# Fitting a nanobody to an acyl carrier protein

This site poses a problem of mixed chemistry: oily side chains on a largely helical surface lie among acidic and basic ones. A binder has to cover the oily parts without burying charges that lack a partner.

The target is an acyl carrier protein from Nioella: MSDTNSLIDLSVERLGKFLGRPFTEAELDKPYDELGADSMDMVVLAFELEKHLGQRIEPELFLQHPTIRLALDDLNTR

The starting binder is a nanobody (VHH): QVQLVESGGGLVQAGGSLRLSCAASGFTFGHRIIAWYRQAPGKEREWVAAIDTGTDKTRYADSVKGRFTISRDNAKNTVYLQMNSLKPEDTAVYYCNVVEFIGPTRLLQYWGQGTQVTVSA

Folding the sequences together gives this model.
Amino acid sequence: MSDTNSLIDLSVERLGKFLGRPFTEAELDKPYDELGADSMDMVVLAFELEKHLGQRIEPELFLQHPTIRLALDDLNTR
Amino acid sequence: QVQLVESGGGLVQAGGSLRLSCAASGFTFGHRIIAWYRQAPGKEREWVAAIDTGTDKTRYADSVKGRFTISRDNAKNTVYLQMNSLKPEDTAVYYCNVVEFIGPTRLLQYWGQGTQVTVSA
């Protein structure tokens, strides 16, 4: 059973480190151009989630959704 | 044909250093994400480090941050992984991976054959 809160917590933590600033859960609903994250950051986030879940995740996951939360919801329904 | 060749692996004592190389042919590294993965026996491959060749931005997994450094030499079409303060837990086959963007939402991946790193206590 996927734990949506665990995926959210990991994503928020990693993006904060990538961006060098506090990252909030509310920002998971923002368009990517408002976040300051680039395509590398999003590919690397997919790498991190793959490691966390112990299952294969396509590296383009986040590029295929308009927001980070929608991508995490997709993972949770797999 | 795209080819990636890793080199620089070997046997080293704990606390030692190695530098891995990933040489590419059949394309240039520009506008790519180059990553190192590793796979220990009986475990899944795990991501280690990445560099965006367009921006030189780098990222590291927590387990190697501060010990490993990824870099590139575009003239040689080569990416390096400098591994310092090696631990037995770093023992694995290390793979070079290239992520190529072929559209706004689509990627291709290319993998090398791997190079063995063994860190003895």

All structures and outcomes here are computer predictions, untested by experiment. Numbering runs sequentially along each chain, and residues are the binder's unless marked as the target's. Each mutant is compared with the parent, the best design so far.

## Mutant 1

Q: Leu108Gln alters a CDR3 residue with no stable target contact. Does predicted affinity rise or fall?

A: Neither; it is conserved, and the parent stays. Glutamine makes no lasting contact either, which probably explains the indifference.

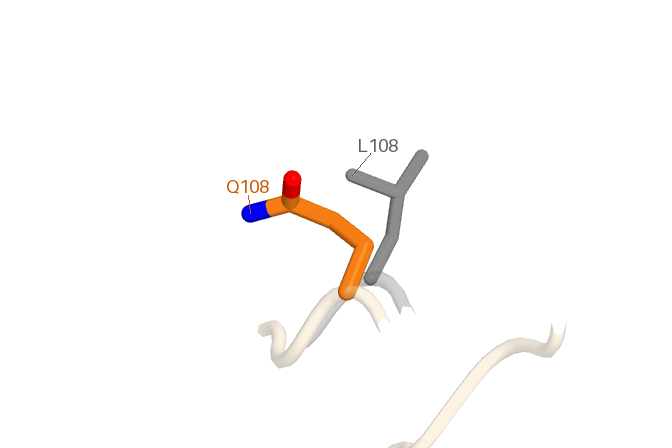
Leu108Gln, with no target residue close enough to draw; close-ups show old side chains in gray, new ones in orange and target residues in blue. Here and below, any dashes link polar atoms that lie close in one sampled model; only those that persist from model to model count as bonds in the text.

## Mutant 2

Q: Val99 in CDR3 rests on target Phe47. Is Val99Leu predicted to harm or help the complex?

A: It helps, and this mutant becomes the parent. Leucine keeps target Phe47 and also reaches target Pro59, so its extra length probably fills a nonpolar gap. That apparently outweighs lost packing by Phe101 and Leu107, and Arg45 nearing the like charge of target Arg56.

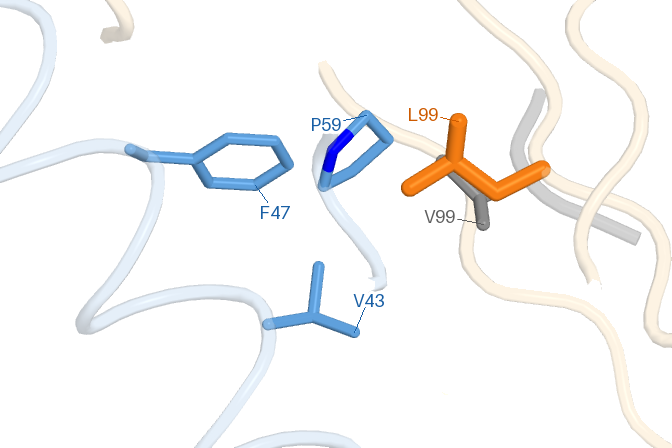
Val99Leu with target Val43, Phe47 and Pro59.

## Mutant 3

Q: Arg59 in CDR2 forms a salt bridge with target Asp41, hydrogen-bonds to the target's Phe18 backbone and packs against its Phe18, Met40 and Val44. In CDR3, Leu99 touches target Phe47 and Pro59, and Leu107 touches target Pro59 and Glu60. True or false: Arg59Met, Leu99Ile and Leu107His together weaken predicted binding.

A: True, and the parent stays. Met59 and Ile99 preserve the packing, while His107 gives up target Pro59 and hydrogen-bonds to target Glu60. Methionine cannot supply arginine's polar bonds, a plausible cause, though no edit is isolated.

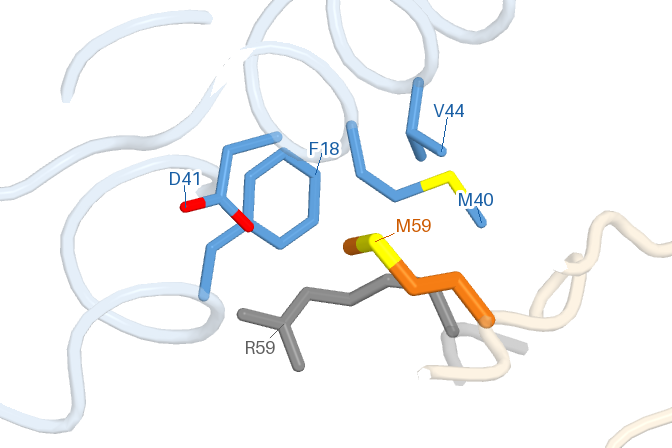
Arg59Met with target Phe18, Met40, Asp41 and Val44.

## Mutant 4

Q: Gln109 in CDR3 lies against target Pro59. Does Gln109Asn gain or lose predicted affinity?

A: Neither, so the parent stays. The shorter amide only grazes the proline, suggesting that this contact contributes little.

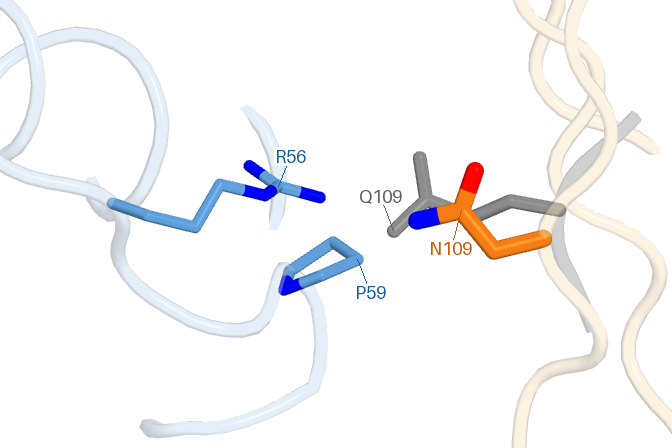
Gln109Asn with target Arg56 and Pro59.

## Mutant 5

Q: Ile34 in CDR1 has no lasting hold on the target. Is Ile34Val harmful or helpful in the model?

A: It is roughly neutral and is not kept. Valine is chemically similar and likewise stays off the interface.

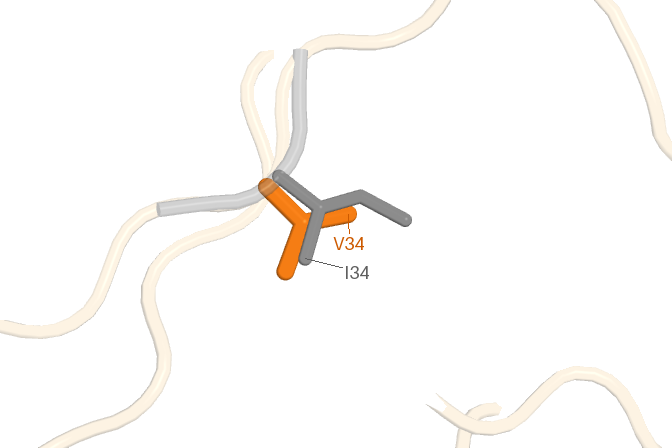
Ile34Val, with no target residue in range.

## Mutant 6

Q: Asp52 in CDR2 touches target Met40, and Arg59 bonds to target Asp41 and Phe18. Thr105 in CDR3 meets target Leu63 and Gln64, with a backbone hydrogen bond to the latter. True or false: Asp52Asn, Arg59Gly and Thr105Ile weaken predicted binding.

A: True, by a wide margin; the parent stays. Asn52 and Ile105 still pack, but the backbone bond disappears, and Gly59 merely brushes target Met40. Removing arginine's packing as well as its bonds may explain much of the combined loss.

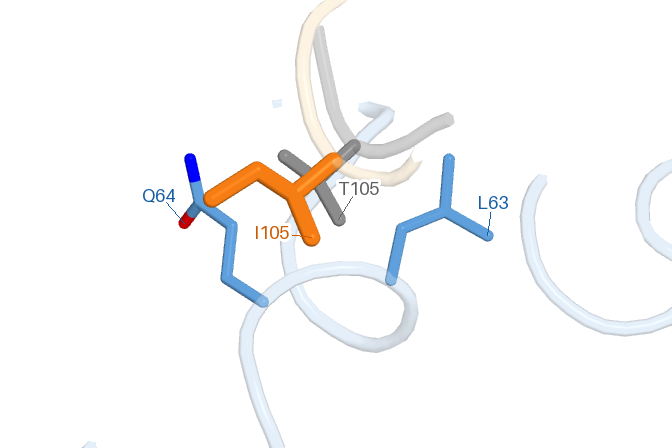
Thr105Ile with target Leu63 and Gln64.

## Mutant 7

Q: In CDR3, Pro104 grazes target Leu63, Thr105 holds target Leu63 and Gln64, and Leu107 covers target Pro59 and Glu60. Do Pro104Tyr, Thr105Asn and Leu107Phe raise or lower predicted affinity?

A: Neither, and the parent stays. Phe107 adds packing on target Val43 and Leu63, plus a backbone hydrogen bond to target Glu60. Asn105 loses target Gln64, and Tyr104 finds no steady partner. Gains and losses may cancel.

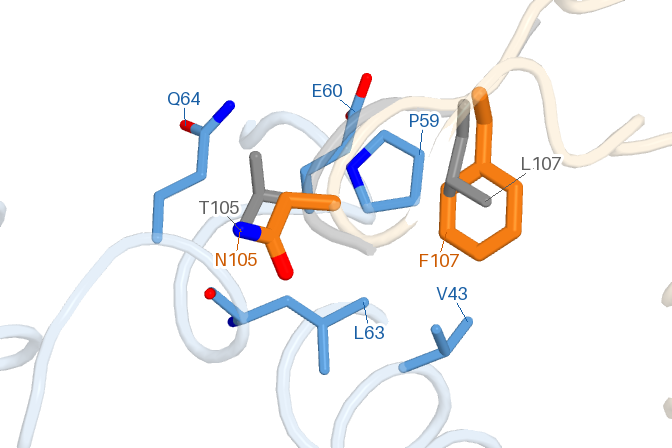
Leu107Phe and Thr105Asn with target Val43, Pro59, Glu60, Leu63 and Gln64.

## Mutant 8

Q: Ala50 in CDR2 lightly touches target Met40 and Phe47, Asp52 meets target Met40, and Leu107 meets target Pro59 and Glu60. Are Ala50Leu, Asp52Leu and Leu107Met predicted to harm or help?

A: They are very harmful, and the parent stays. The model cannot place this binder reliably, so there are no contacts to interpret. Crowding near target Met40 is one possibility.

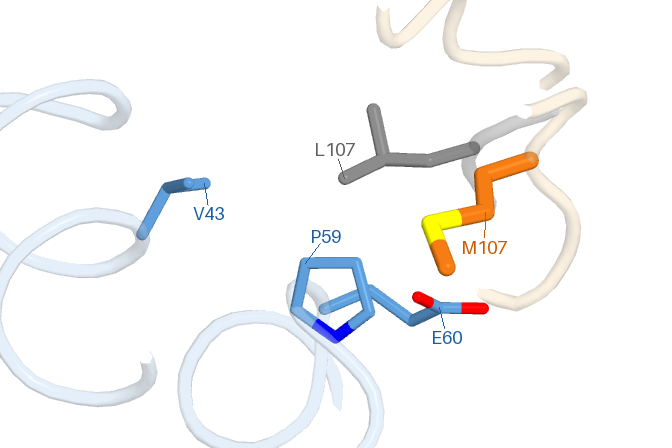
Leu107Met laid onto the parent's pose, with target Val43, Pro59 and Glu60.

## Mutant 9

Q: Ile33 in CDR1 nestles against target Met40 and Val43. True or false: Ile33Trp makes a weaker predicted binder.

A: True, much weaker, so the parent stays. Tryptophan keeps both contacts and adds target Ser39, so lost contacts do not explain the result. Its large ring may fit poorly where a compact side chain sat.

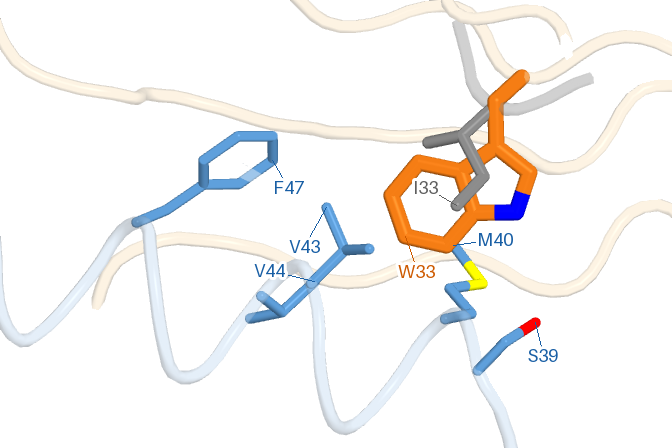
Ile33Trp with target Ser39, Met40, Val43, Val44 and Phe47.

## Mutant 10

Q: Ala50 skims target Met40 and Phe47, Phe101 in CDR3 leans on target Ser39, and Leu107 covers target Pro59 and Glu60. Do Ala50Asp, Phe101Ala and Leu107Asn gain or lose predicted affinity?

A: They lose a great deal, and the parent stays. No dependable binding arrangement emerges. A charge beside oily residues, a missing ring and a polar replacement for leucine could each contribute.

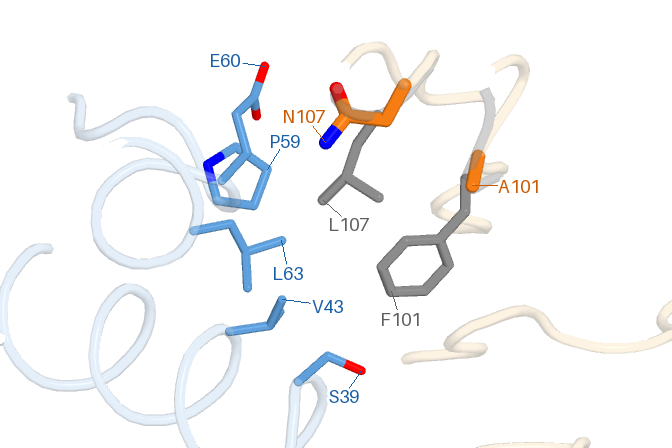
Leu107Asn and Phe101Ala laid onto the parent's pose, with target Ser39, Val43, Pro59, Glu60 and Leu63.

## Mutant 11

Q: Arg32 in CDR1 makes no persistent target contact. Is Arg32Lys harmful or helpful in the model?

A: Neither, and it is not kept. Lysine preserves the charge and also goes unpartnered, so the interface probably changes little.

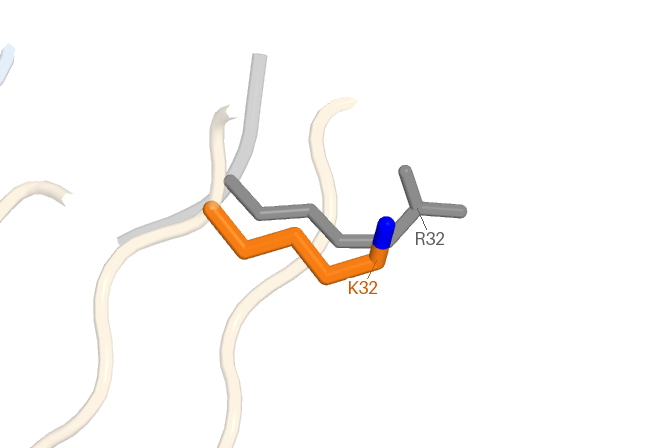
Arg32Lys, with no target residue near enough to show.

## Mutant 12

Q: Phe101 packs against target Ser39. True or false: Phe101Tyr weakens predicted binding.

A: False; it barely shifts, and the parent stays. Tyrosine keeps the packing and hydrogen-bonds to that serine. The bond may only replace one with water.

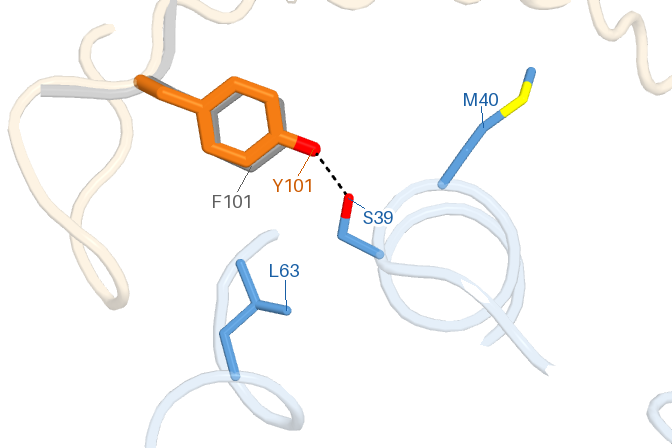
Phe101Tyr with target Ser39, Met40 and Leu63.

## Mutant 13

Q: Gly54 in CDR2 and Arg106 in CDR3 lack stable target contacts, while Gln109 touches target Pro59. Do Gly54Ile, Arg106Ser and Gln109Asn raise or lower predicted affinity?

A: They raise it, and all three pass into the new parent. Ile54 and Ser106 make no steady contact, and Asn109 just brushes target Arg56 and Pro59, so contacts do not explain the gain. Gln109Asn alone was neutral, which points to the other edits or the combination, perhaps through loop shape.

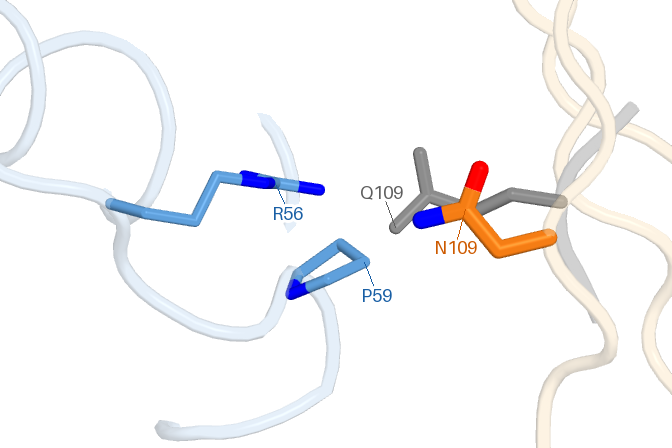
Gln109Asn with target Arg56 and Pro59.

## Mutant 14

Q: Pro104 makes glancing contact with target Leu63. Is Pro104Thr predicted to harm or help?

A: It harms, and the parent stays. Threonine makes the same faint contact, leaving the cause unclear. Proline may stiffen the loop, although mutant 7 replaced it, alongside other edits, without a net loss.

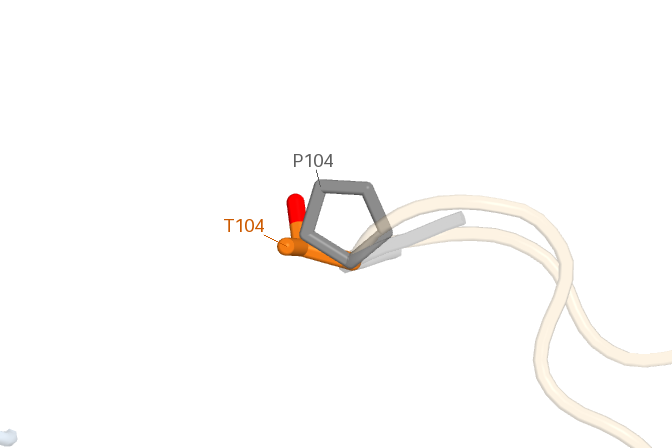
Pro104Thr, with no target residue close enough to draw.

## Mutant 15

Q: Leu107 covers target Pro59 and Glu60, Leu108 has no steady partner, and Asn109 grazes target Arg56 and Pro59. True or false: Leu107Ile, Leu108Arg and Asn109Glu weaken predicted binding.

A: False; it hardly moves, and the parent stays. Ile107 packs as leucine did, Arg108 remains free, and Glu109 forms a salt bridge with target Arg56. Water may screen this pair at the interface's edge.

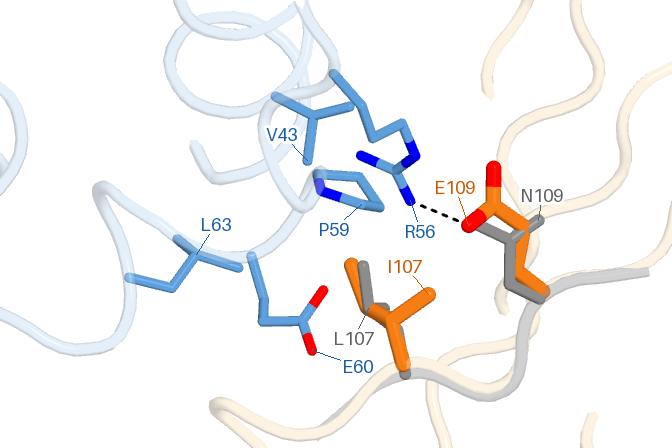
Leu107Ile and Asn109Glu with target Val43, Arg56, Pro59, Glu60 and Leu63.

## Mutant 16

Q: Ile33 sits on target Met40 and Val43. Does Ile33Arg gain or lose predicted affinity?

A: It loses heavily, and the parent stays. The model finds no convincing placement. Like tryptophan, arginine is probably too large here, and it also brings charge to a nonpolar patch.

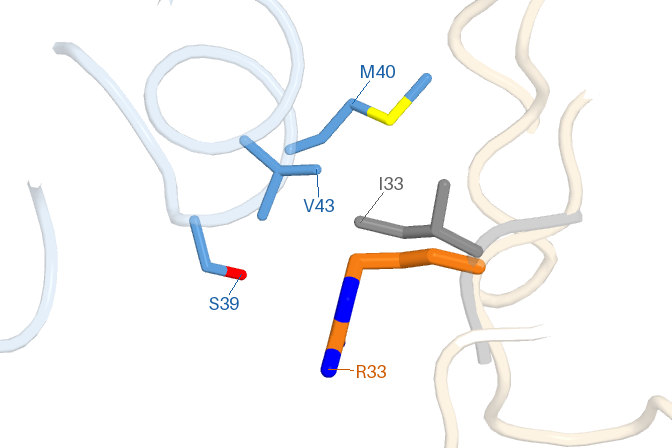
Ile33Arg laid onto the parent's pose, with target Ser39, Met40 and Val43.

## Mutant 17

Q: Lys57 in CDR2 forms salt bridges with target Asp38 and Asp41 and lies along target Met40. Is Lys57Tyr harmful or helpful in the model?

A: It is very harmful, and the parent stays. The binder's position becomes uncertain, probably because a bulky, uncharged ring cannot pair with the aspartates as lysine does.

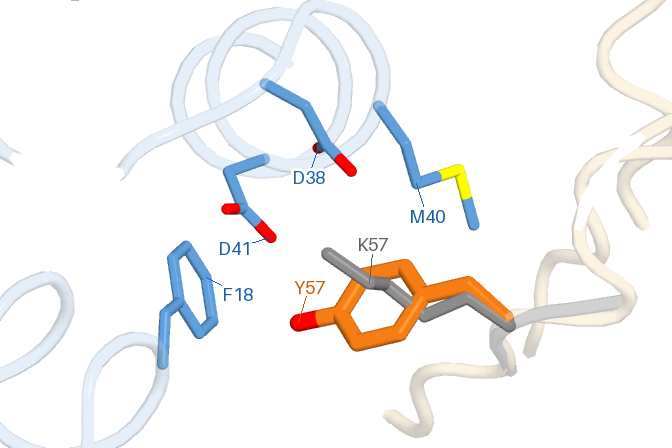
Lys57Tyr laid onto the parent's pose, with target Phe18, Asp38, Met40 and Asp41.

## The best design

Mutant 13 is best overall, carrying Val99Leu, Gly54Ile, Arg106Ser and Gln109Asn. It is predicted to bind far better than the starting design, with moderate confidence in the modelled interface.

Its sequence is: QVQLVESGGGLVQAGGSLRLSCAASGFTFGHRIIAWYRQAPGKEREWVAAIDTITDKTRYADSVKGRFTISRDNAKNTVYLQMNSLKPEDTAVYYCNVLEFIGPTSLLNYWGQGTQVTVSA

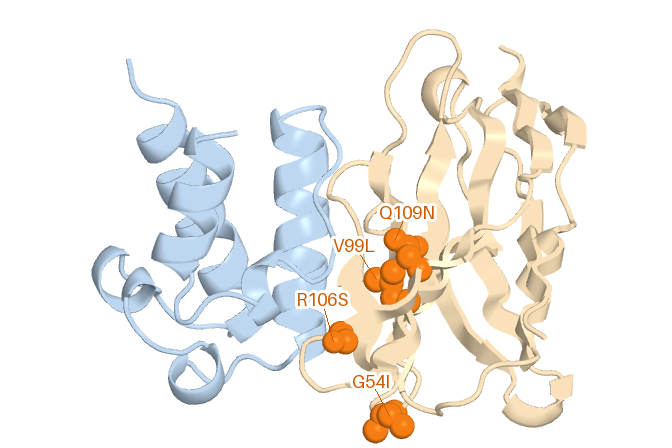
The final complex, with the target pale blue, the binder pale orange and side chains that differ from the start as orange spheres.

## What this target wants

The predictions favor positive charge facing the target's aspartates: Lys57 for Asp38 and Asp41, and probably Arg59 for Asp41 and the Phe18 backbone. They also favor well-fitted nonpolar side chains, with compact Ile33 on target Met40 and Val43, and Leu99 spanning target Phe47 and Pro59.

Phenylalanine or tyrosine suits position 101, and sizeable nonpolar residues appear acceptable at 107. Framework Tyr37 and Trp47 cover target Phe47, while Glu46 and Asp62 pair with target Lys51 and Arg14, though none of these was varied.

The predictions argue against bulk or charge at 33, removing the basic side chains at 57 and 59, and threonine at 104. Enlarging Ala50 is suspect but was never tested alone. New polar bonds at the rim bring no clear predicted gain.